# Reading a nanobody interface on a RelE/ParE toxin

Our target is a type II toxin-antitoxin system toxin of the RelE/ParE family, from Chitinophagaceae. The binder is a 115-residue nanobody. Every structure and outcome here reflects a computed view of the interface rather than an experiment.

Target sequence: MEKEIVWTKQAEADFWDIVTYLKECWPPEVLTRFEKALLVKTQLLQKQPSIGFKSHKHSRFRKTFVTKYYAIIYTVKKEQLVILRVVHVRMK

Starting design: QVQLQESGGGLVQPGGSLRLSCAASGSTSDIEQMGWYRQPPGKQREWVATITDDGELFYADSVKGRFAISRDNAKNTVYLQMNDLKPEDTAVYYCNAAKYMRRSWGQGTQVTVSS

In silico complex, binder last:
């Protein structure tokens, strides 16, 4: 059985911040590409949760790229894959 | 911060051409895209064209085939070549730049297409 995807409140907030930004500052096609890439990546993670890089800061967290500019930070539990953050890869 | 300055607006007859320029200054090294938006009289601002840092080009359907966006990296300047102008192209045109989920806007330049 594939793991259940669970989004933290912070990850949901991150997602909507990115959607708002892309709607305001980028061509409409770029938002569509981001949403599709995120869906495809989360579906892949349900099947293969260990493909992301381990975090230097927290050994239980993994990071994987969604697009050139965005990544998700997640953790794997027995029956759940928990999306902790959606982040811009170059943001300091 | 990125500061943007548009130029090249003016009055032109239908069927004519104009070239808009947008010069970027300040912290320009990590700009991910630059583009053009316009605000027609009494309407909301609408997207026109974008060029990304790796050179991908995007155009709104209403301007495709008539407008061309380009970039001179040596001058940190983006251009919008506008051909076959129509009265519905009348608007204030704004330059936009984006990086790290932050955006900068110019003050706008007026384009008026009228006989």
């Amino acid at each position: 059985m594939e793991k259940e995807i669970v989004w933290t409140k912070q990850a949901e907030a991150d997602f909507w911040d990115i959607v708002t930004y892309l709607k305001e500052c980028w061509p409409p096609e770029v938002l569509t590409r981001f949403e599709k890439a995120l869906l495809v990546k989360t579906q892949l993670l349900q099947k293969q949760p260990s493909i992301g890089f381990k975090s230097h800061k927290h050994s239980r967290f993994r990071k994987t790229f969604v697009t050139k500019y965005y990544a998700i930070i997640y953790t794997v539990k027995k029956e759940q894959l928990v999306i902790l953050r959606v982040v811009h890869v170059r943001m300091k | 911060q990125v500061q943007l300055q548009e130029s090249g607006g003016g009055l032109v007859q239908p069927g004519g051409s104009l070239r808009l320029s947008c010069a970027a200054s300040g912290s320009t090294s990590d700009i991910e895209q630059m583009g053009w938006y316009r605000q027609p009289p009494g309407k909301q601002r609408e997207w026109v064209a974008t060029i990304t840092d790796d050179g991908e080009l995007f155009y709104a359907d209403s301007v495709k085939g008539r407008f061309a966006i380009s970039r001179d990296n040596a001058k940190n300047t983006v251009y919008l070549q506008m051909n076959d102008l129509k009265p519905e192209d009348t608007a204030v045109y704004y330059c936009n730049a984006a990086k790290y989920m932050r955006r900068s806007w110019g003050q706008g330049t007026q384009v008026t297409v009228s006989s």

Residues are numbered sequentially along each chain, not by an antibody scheme.

The starting design sits around the target loop carrying Trp26 and Pro27. From CDR1, Glu32 and Gln33 rest on target Trp26, while Asp30 forms a salt bridge with target Arg90. Framework Trp47 and CDR2 residues Thr50 and Phe58 cover target Pro27. Also in CDR2, Asp53 and Asp54 pair with target Lys68, and Glu56 with target Arg33. From CDR3, Met101 lies against target Ile18, Tyr21, Tyr70, His88 and Met91.

Each mutant is built on, and compared with, the best design so far, which we call the working design.

## 1. Positions 30 and 54

With tyrosine in place of Asp30 and glutamate in place of Asp54, the binder is predicted to hold the target less tightly. Tyr30 gives up the salt bridge to target Arg90 and finds no lasting contact, while the longer Glu54 still pairs with target Lys68. The lost charge pair is a possible cause, but the mutations come together, so we cannot separate their effects. Neither is kept.

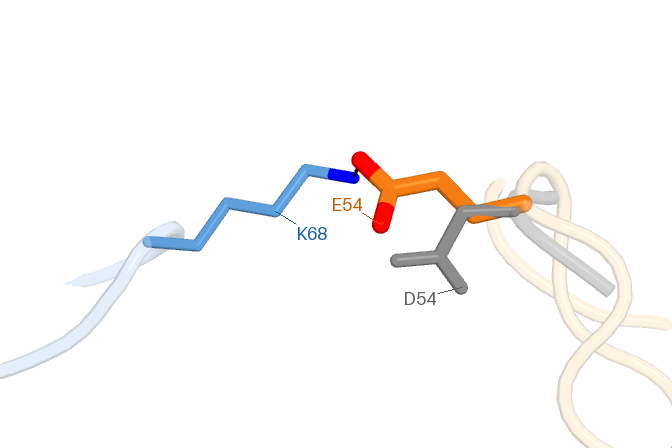
Glutamate in place of Asp54 beside target Lys68, with the old side chain gray, the new one orange and the target's residues blue. Only one of the repeated predictions is pictured each time, with dashes for its possible hydrogen bonds; the discussion ignores those that don't recur across predictions.

## 2. Positions 98 and 100

The predicted binding call for asparagine in place of Ala98 and glutamate in place of Tyr100 is a gain. In CDR3, Ala98 only grazes the target, whereas Asn98 packs against target Tyr21 and hydrogen-bonds to it and to the backbone of target Cys25. Glu100 makes only light contact where Tyr100 rested on target Arg90. The new hydrogen bonds offer a plausible explanation, though neither mutation is tested alone. Both enter the working design.

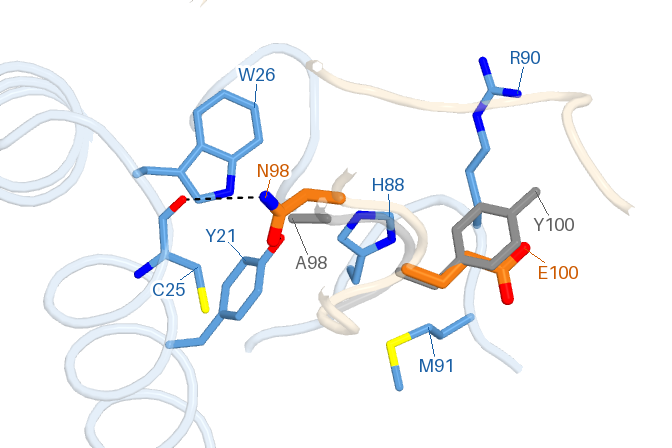
Asparagine in place of Ala98 and glutamate in place of Tyr100, with target Tyr21, Cys25, Trp26, His88, Arg90 and Met91.

## 3. Position 103

Against the working design, glycine in place of Arg103 likely wins on predicted binding. The arginine packs on target Cys25 and hydrogen-bonds to the backbone of target Glu24. Glycine gives up these contacts, but framework Tyr37 gains a hydrogen bond to the backbone of target Cys25. Removing a long CDR3 side chain may let the framework settle closer. Gly103 is carried forward.

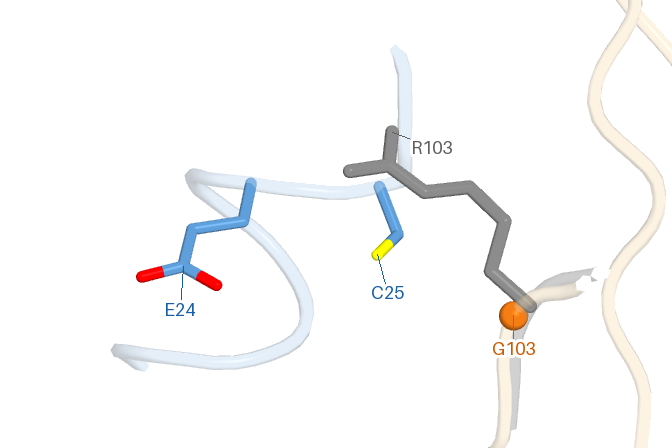
Glycine in place of Arg103, with target Glu24 and Cys25.

## 4. Position 32

With aspartate in place of Glu32, modelled binding strength seems level with the working design. The shorter acid preserves the packing on target Trp26 and Tyr69 and the hydrogen bond to target His88. It adds a salt bridge to target Arg90 and a backbone hydrogen bond to target Tyr69, yet these bring no clear benefit. Glu32 stays.

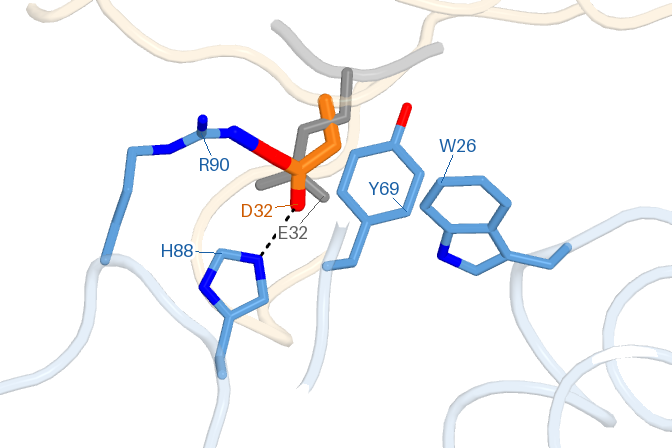
Aspartate in place of Glu32, with target Trp26, Tyr69, His88 and Arg90.

## 5. Position 32

Valine in place of Glu32 is assessed as strongly unfavorable for predicted binding. Valine still packs on target Trp26 and Tyr69, but cannot hydrogen-bond to target His88. Since both acids make that bond, we infer that packing alone is insufficient here. The mutation is dropped.

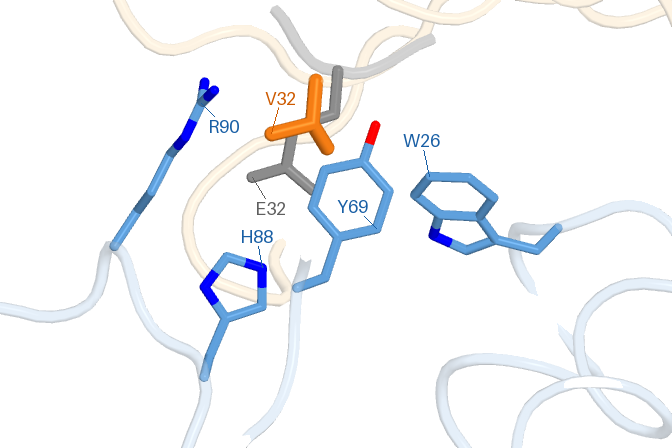
Valine in place of Glu32, with target Trp26, Tyr69, His88 and Arg90.

## 6. Position 30

With leucine in place of Asp30, the binder is expected to bind about as tightly as before. In the current working design, Asp30 only brushes target Arg90. Leu30 packs against that arginine and makes a backbone hydrogen bond to it, without an evident advantage. We retain Asp30.

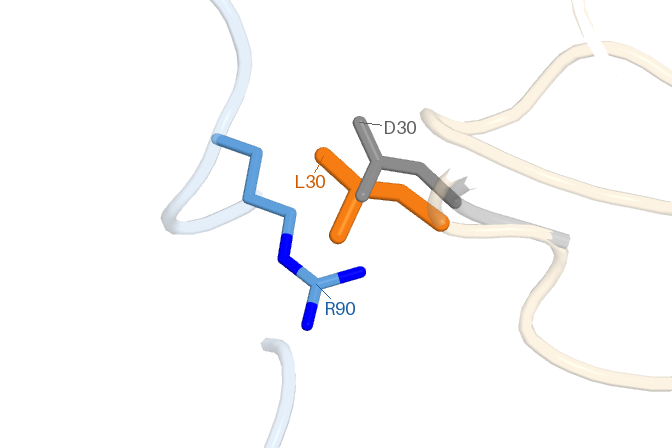
Leucine in place of Asp30, beside target Arg90.

## 7. Position 32

The computed call for arginine in place of Glu32 is a large loss in binding. Arginine keeps the aromatic contacts and reaches target Met91 and the backbone of target Val89, but the hydrogen bond to target His88 disappears. Binder Met101 also loses contact with target Met91. As with valine, the missing acid is a likely cause, and positive charge near target Arg90 may add a penalty. Glu32 remains.

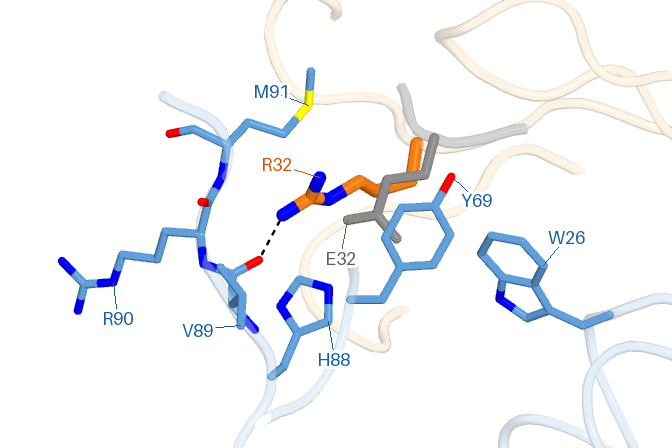
Arginine in place of Glu32, with target Trp26, Tyr69, His88, Val89, Arg90 and Met91.

## 8. Position 50

Valine in place of Thr50 likely ties with the working design on predicted binding. These side chains have nearly the same shape, and both rest on target Pro27, so the threonine hydroxyl appears dispensable. The working design is unchanged.

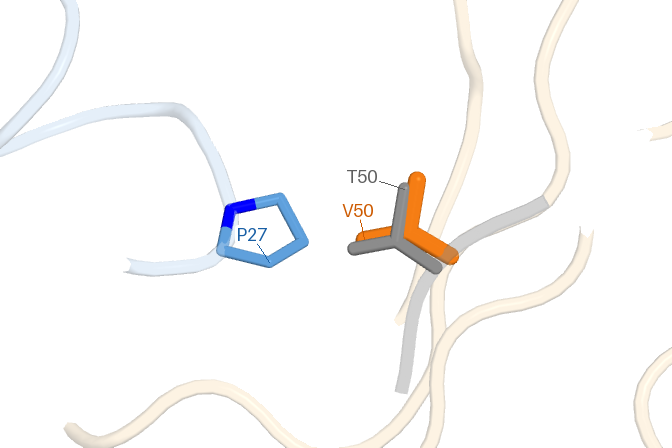
Valine in place of Thr50, beside target Pro27.

## 9. Position 30

Predicted affinity with tyrosine in place of Asp30 seems about equal to that of the working design. The ring packs on target Arg90, which aspartate hardly reaches, but is not adopted. This result does not settle the blame in mutant 1, where Asp30 had a salt bridge to lose.

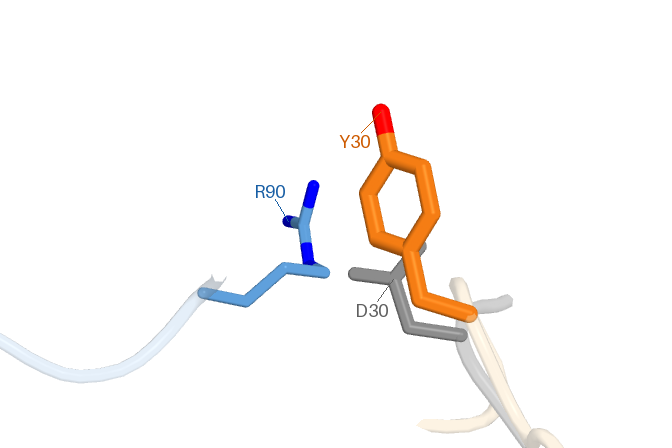
Tyrosine in place of Asp30, beside target Arg90.

## 10. Positions 33 and 98

Asparagine in place of Gln33, together with isoleucine in place of Asn98, is predicted to be very unfavorable for binding. Both new residues pack on the target, but hydrogen bonds to the backbone of target Cys25 vanish from binder positions 33, 98 and 37. Position 98 also loses its bond to target Tyr21. Nonpolar contact probably cannot replace this polar network, although we cannot say which mutation costs more. Both are discarded.

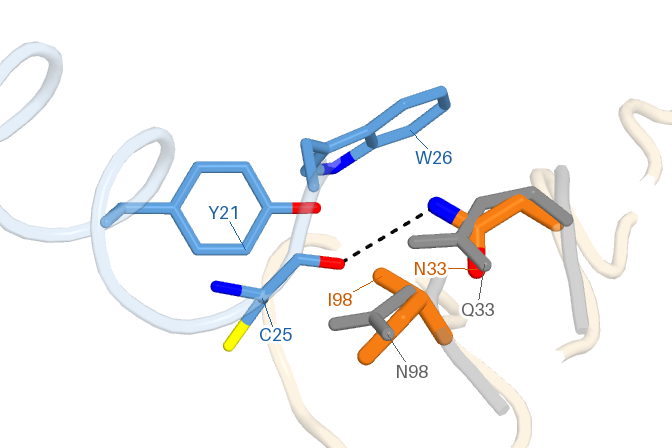
Asparagine in place of Gln33 and isoleucine in place of Asn98, with target Tyr21, Cys25 and Trp26.

## 11. Positions 100 and 101

With histidine in place of Glu100 and tyrosine in place of Met101, the binder is predicted to bind far less tightly. In the working design, Glu100 lies against target His88, Arg90 and Met91, and Met101 fills the neighboring, largely hydrophobic patch. The mutant cannot be placed reliably on the target, so there are no new contacts to interpret. A rigid ring may fit poorly where flexible methionine sits, but either mutation could be responsible. Neither is retained.

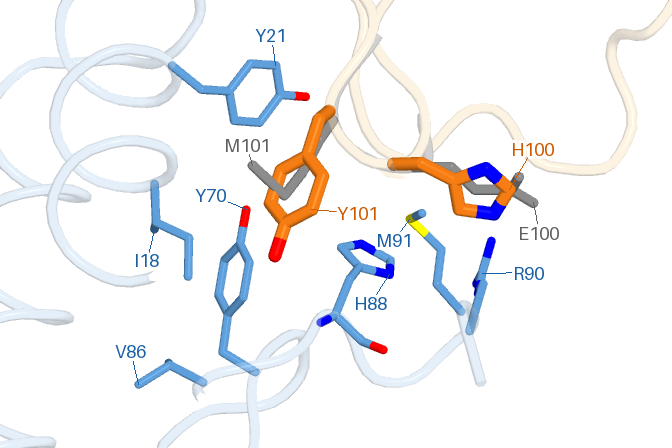
Histidine in place of Glu100 and tyrosine in place of Met101, with target Ile18, Tyr21, Tyr70, Val86, His88, Arg90 and Met91.

## 12. Position 30

For phenylalanine in place of Asp30, the predicted binding call is no appreciable change. Like leucine and tyrosine, it turns a glancing contact with target Arg90 into packing. That surface seems to tolerate bulk without rewarding it, and Asp30 stays.

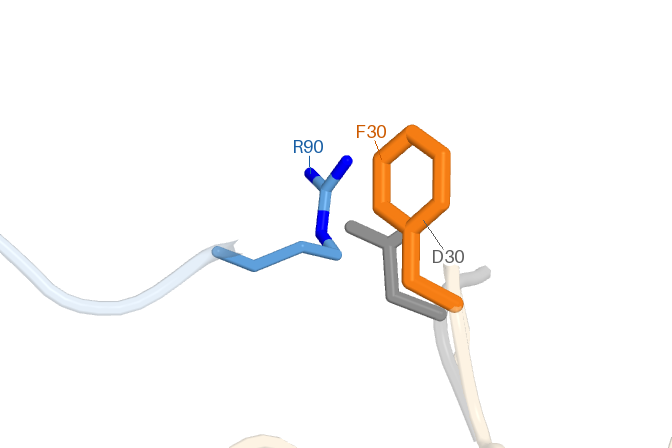
Phenylalanine in place of Asp30, beside target Arg90.

## 13. Position 54

Against the working design, threonine in place of Asp54 likely loses on modelled binding. Neutral threonine scarcely reaches target Lys68, so the lost salt bridge is the natural explanation. Glutamate keeps that bridge in mutant 1, which also falls behind, but its second mutation leaves the effect of acid length unresolved. We keep Asp54.

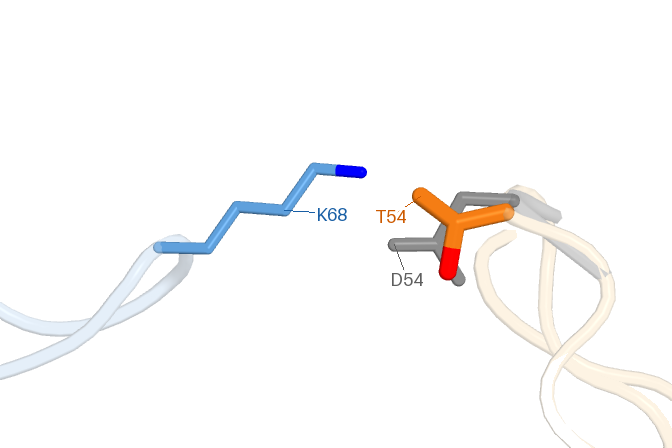
Threonine in place of Asp54, beside target Lys68.

## 14. Position 101

Computed binding strength with arginine in place of Met101 seems lower than for the working design. Arginine still lies against target Tyr21, Tyr70 and His88, but loses target Ile18 and Met91. Its charged tip presumably suits these nonpolar neighbors less well than methionine does. Met101 is retained.

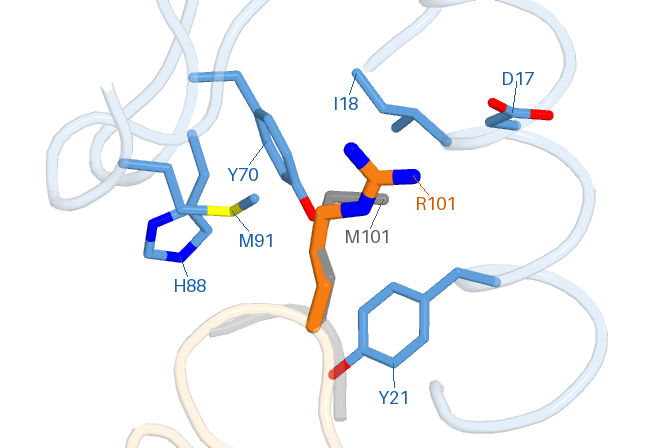
Arginine in place of Met101, with target Asp17, Ile18, Tyr21, Tyr70, His88 and Met91.

## 15. Position 33

Glycine in place of Gln33 is assessed as strongly favorable for predicted binding. The glutamine's hydrogen bond to the backbone of target Cys25 goes, as does most of its contact with target Trp26. However, binder Thr50 now packs on target Trp26, and binder Asn98 trades target Tyr21 for packing on target Cys25 and Trp26. We infer that removing the side chain lets the target loop nestle deeper. Gly33 joins the working design.

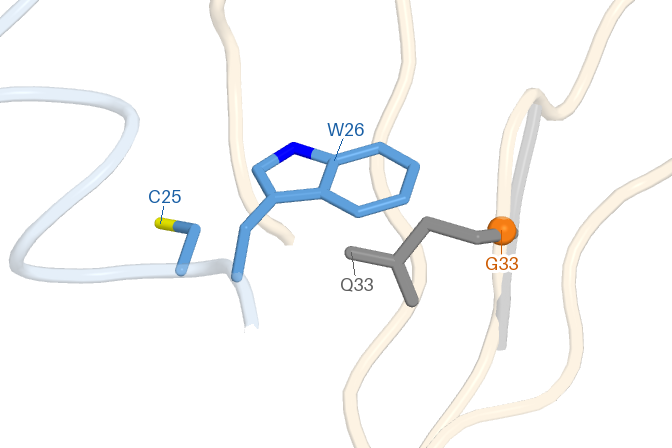
Glycine in place of Gln33, with target Cys25 and Trp26.

## 16. Positions 30 and 33

With glutamate in place of Asp30 and leucine in place of Gly33, the binder is expected to bind much less tightly. Glu30 gains contact with target Arg90, and Leu33 packs on target Trp26. Meanwhile, binder Thr50 loses that tryptophan, binder Tyr37 loses contacts with the same loop, and binder Asn98 returns to target Tyr21. This reversal suggests that leucine refills the space glycine opens, though the pair does not isolate it. Both mutations are dropped.

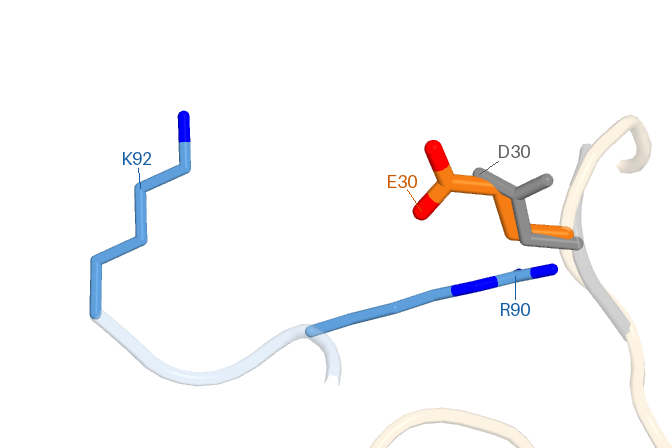
Glutamate in place of Asp30, with target Arg90 and Lys92.

## 17. Position 102

The predicted call for glutamate in place of Arg102 is essentially no change in binding. Both residues merely skim target Tyr21, which probably explains why reversing the charge matters so little. Arg102 stays.

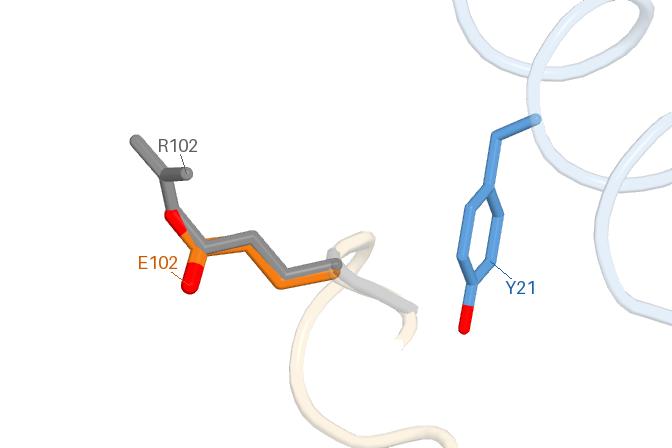
Glutamate in place of Arg102, beside target Tyr21.

## The resulting design

The best design overall is mutant 15, which carries Gly33, Asn98, Glu100 and Gly103. Its interface is modelled with confidence, and it is predicted to bind far better than the starting design.

Final design: QVQLQESGGGLVQPGGSLRLSCAASGSTSDIEGMGWYRQPPGKQREWVATITDDGELFYADSVKGRFAISRDNAKNTVYLQMNDLKPEDTAVYYCNANKEMRGSWGQGTQVTVSS

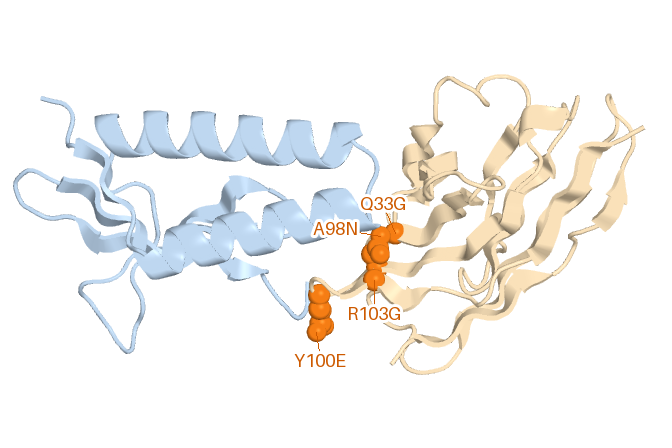
The whole final complex, with the target pale blue, the binder pale orange and side chains that differ from the start as orange spheres.

## What this target wants

The predictions favor a close fit around the target stretch from Cys25 to Pro28. Glycines at binder positions 33 and 103 appear to make room, while binder Tyr37 and Asn98 hydrogen-bond to the target backbone. Binder Trp47, Phe58 and Trp105 supply aromatic packing, though they are never varied, and position 50 accepts threonine or valine.

Around this center, the predictions favor glutamate or aspartate at binder position 32 for target His88, aspartate at 54 for target Lys68, and methionine at 101 for the patch around target Ile18, Tyr21 and Tyr70. Binder Asp53 and Glu56 provide further salt bridges, also untested.

The changes to avoid are removing the acid at binder position 32 or 54, putting arginine at 101 and, less certainly, restoring bulk at 33 or making 98 nonpolar. Positions 30 and 102 tolerate the single mutations tried in the working design but offer no predicted gain. On this target, an added contact need not improve predicted binding, and making room for the target loop can matter more.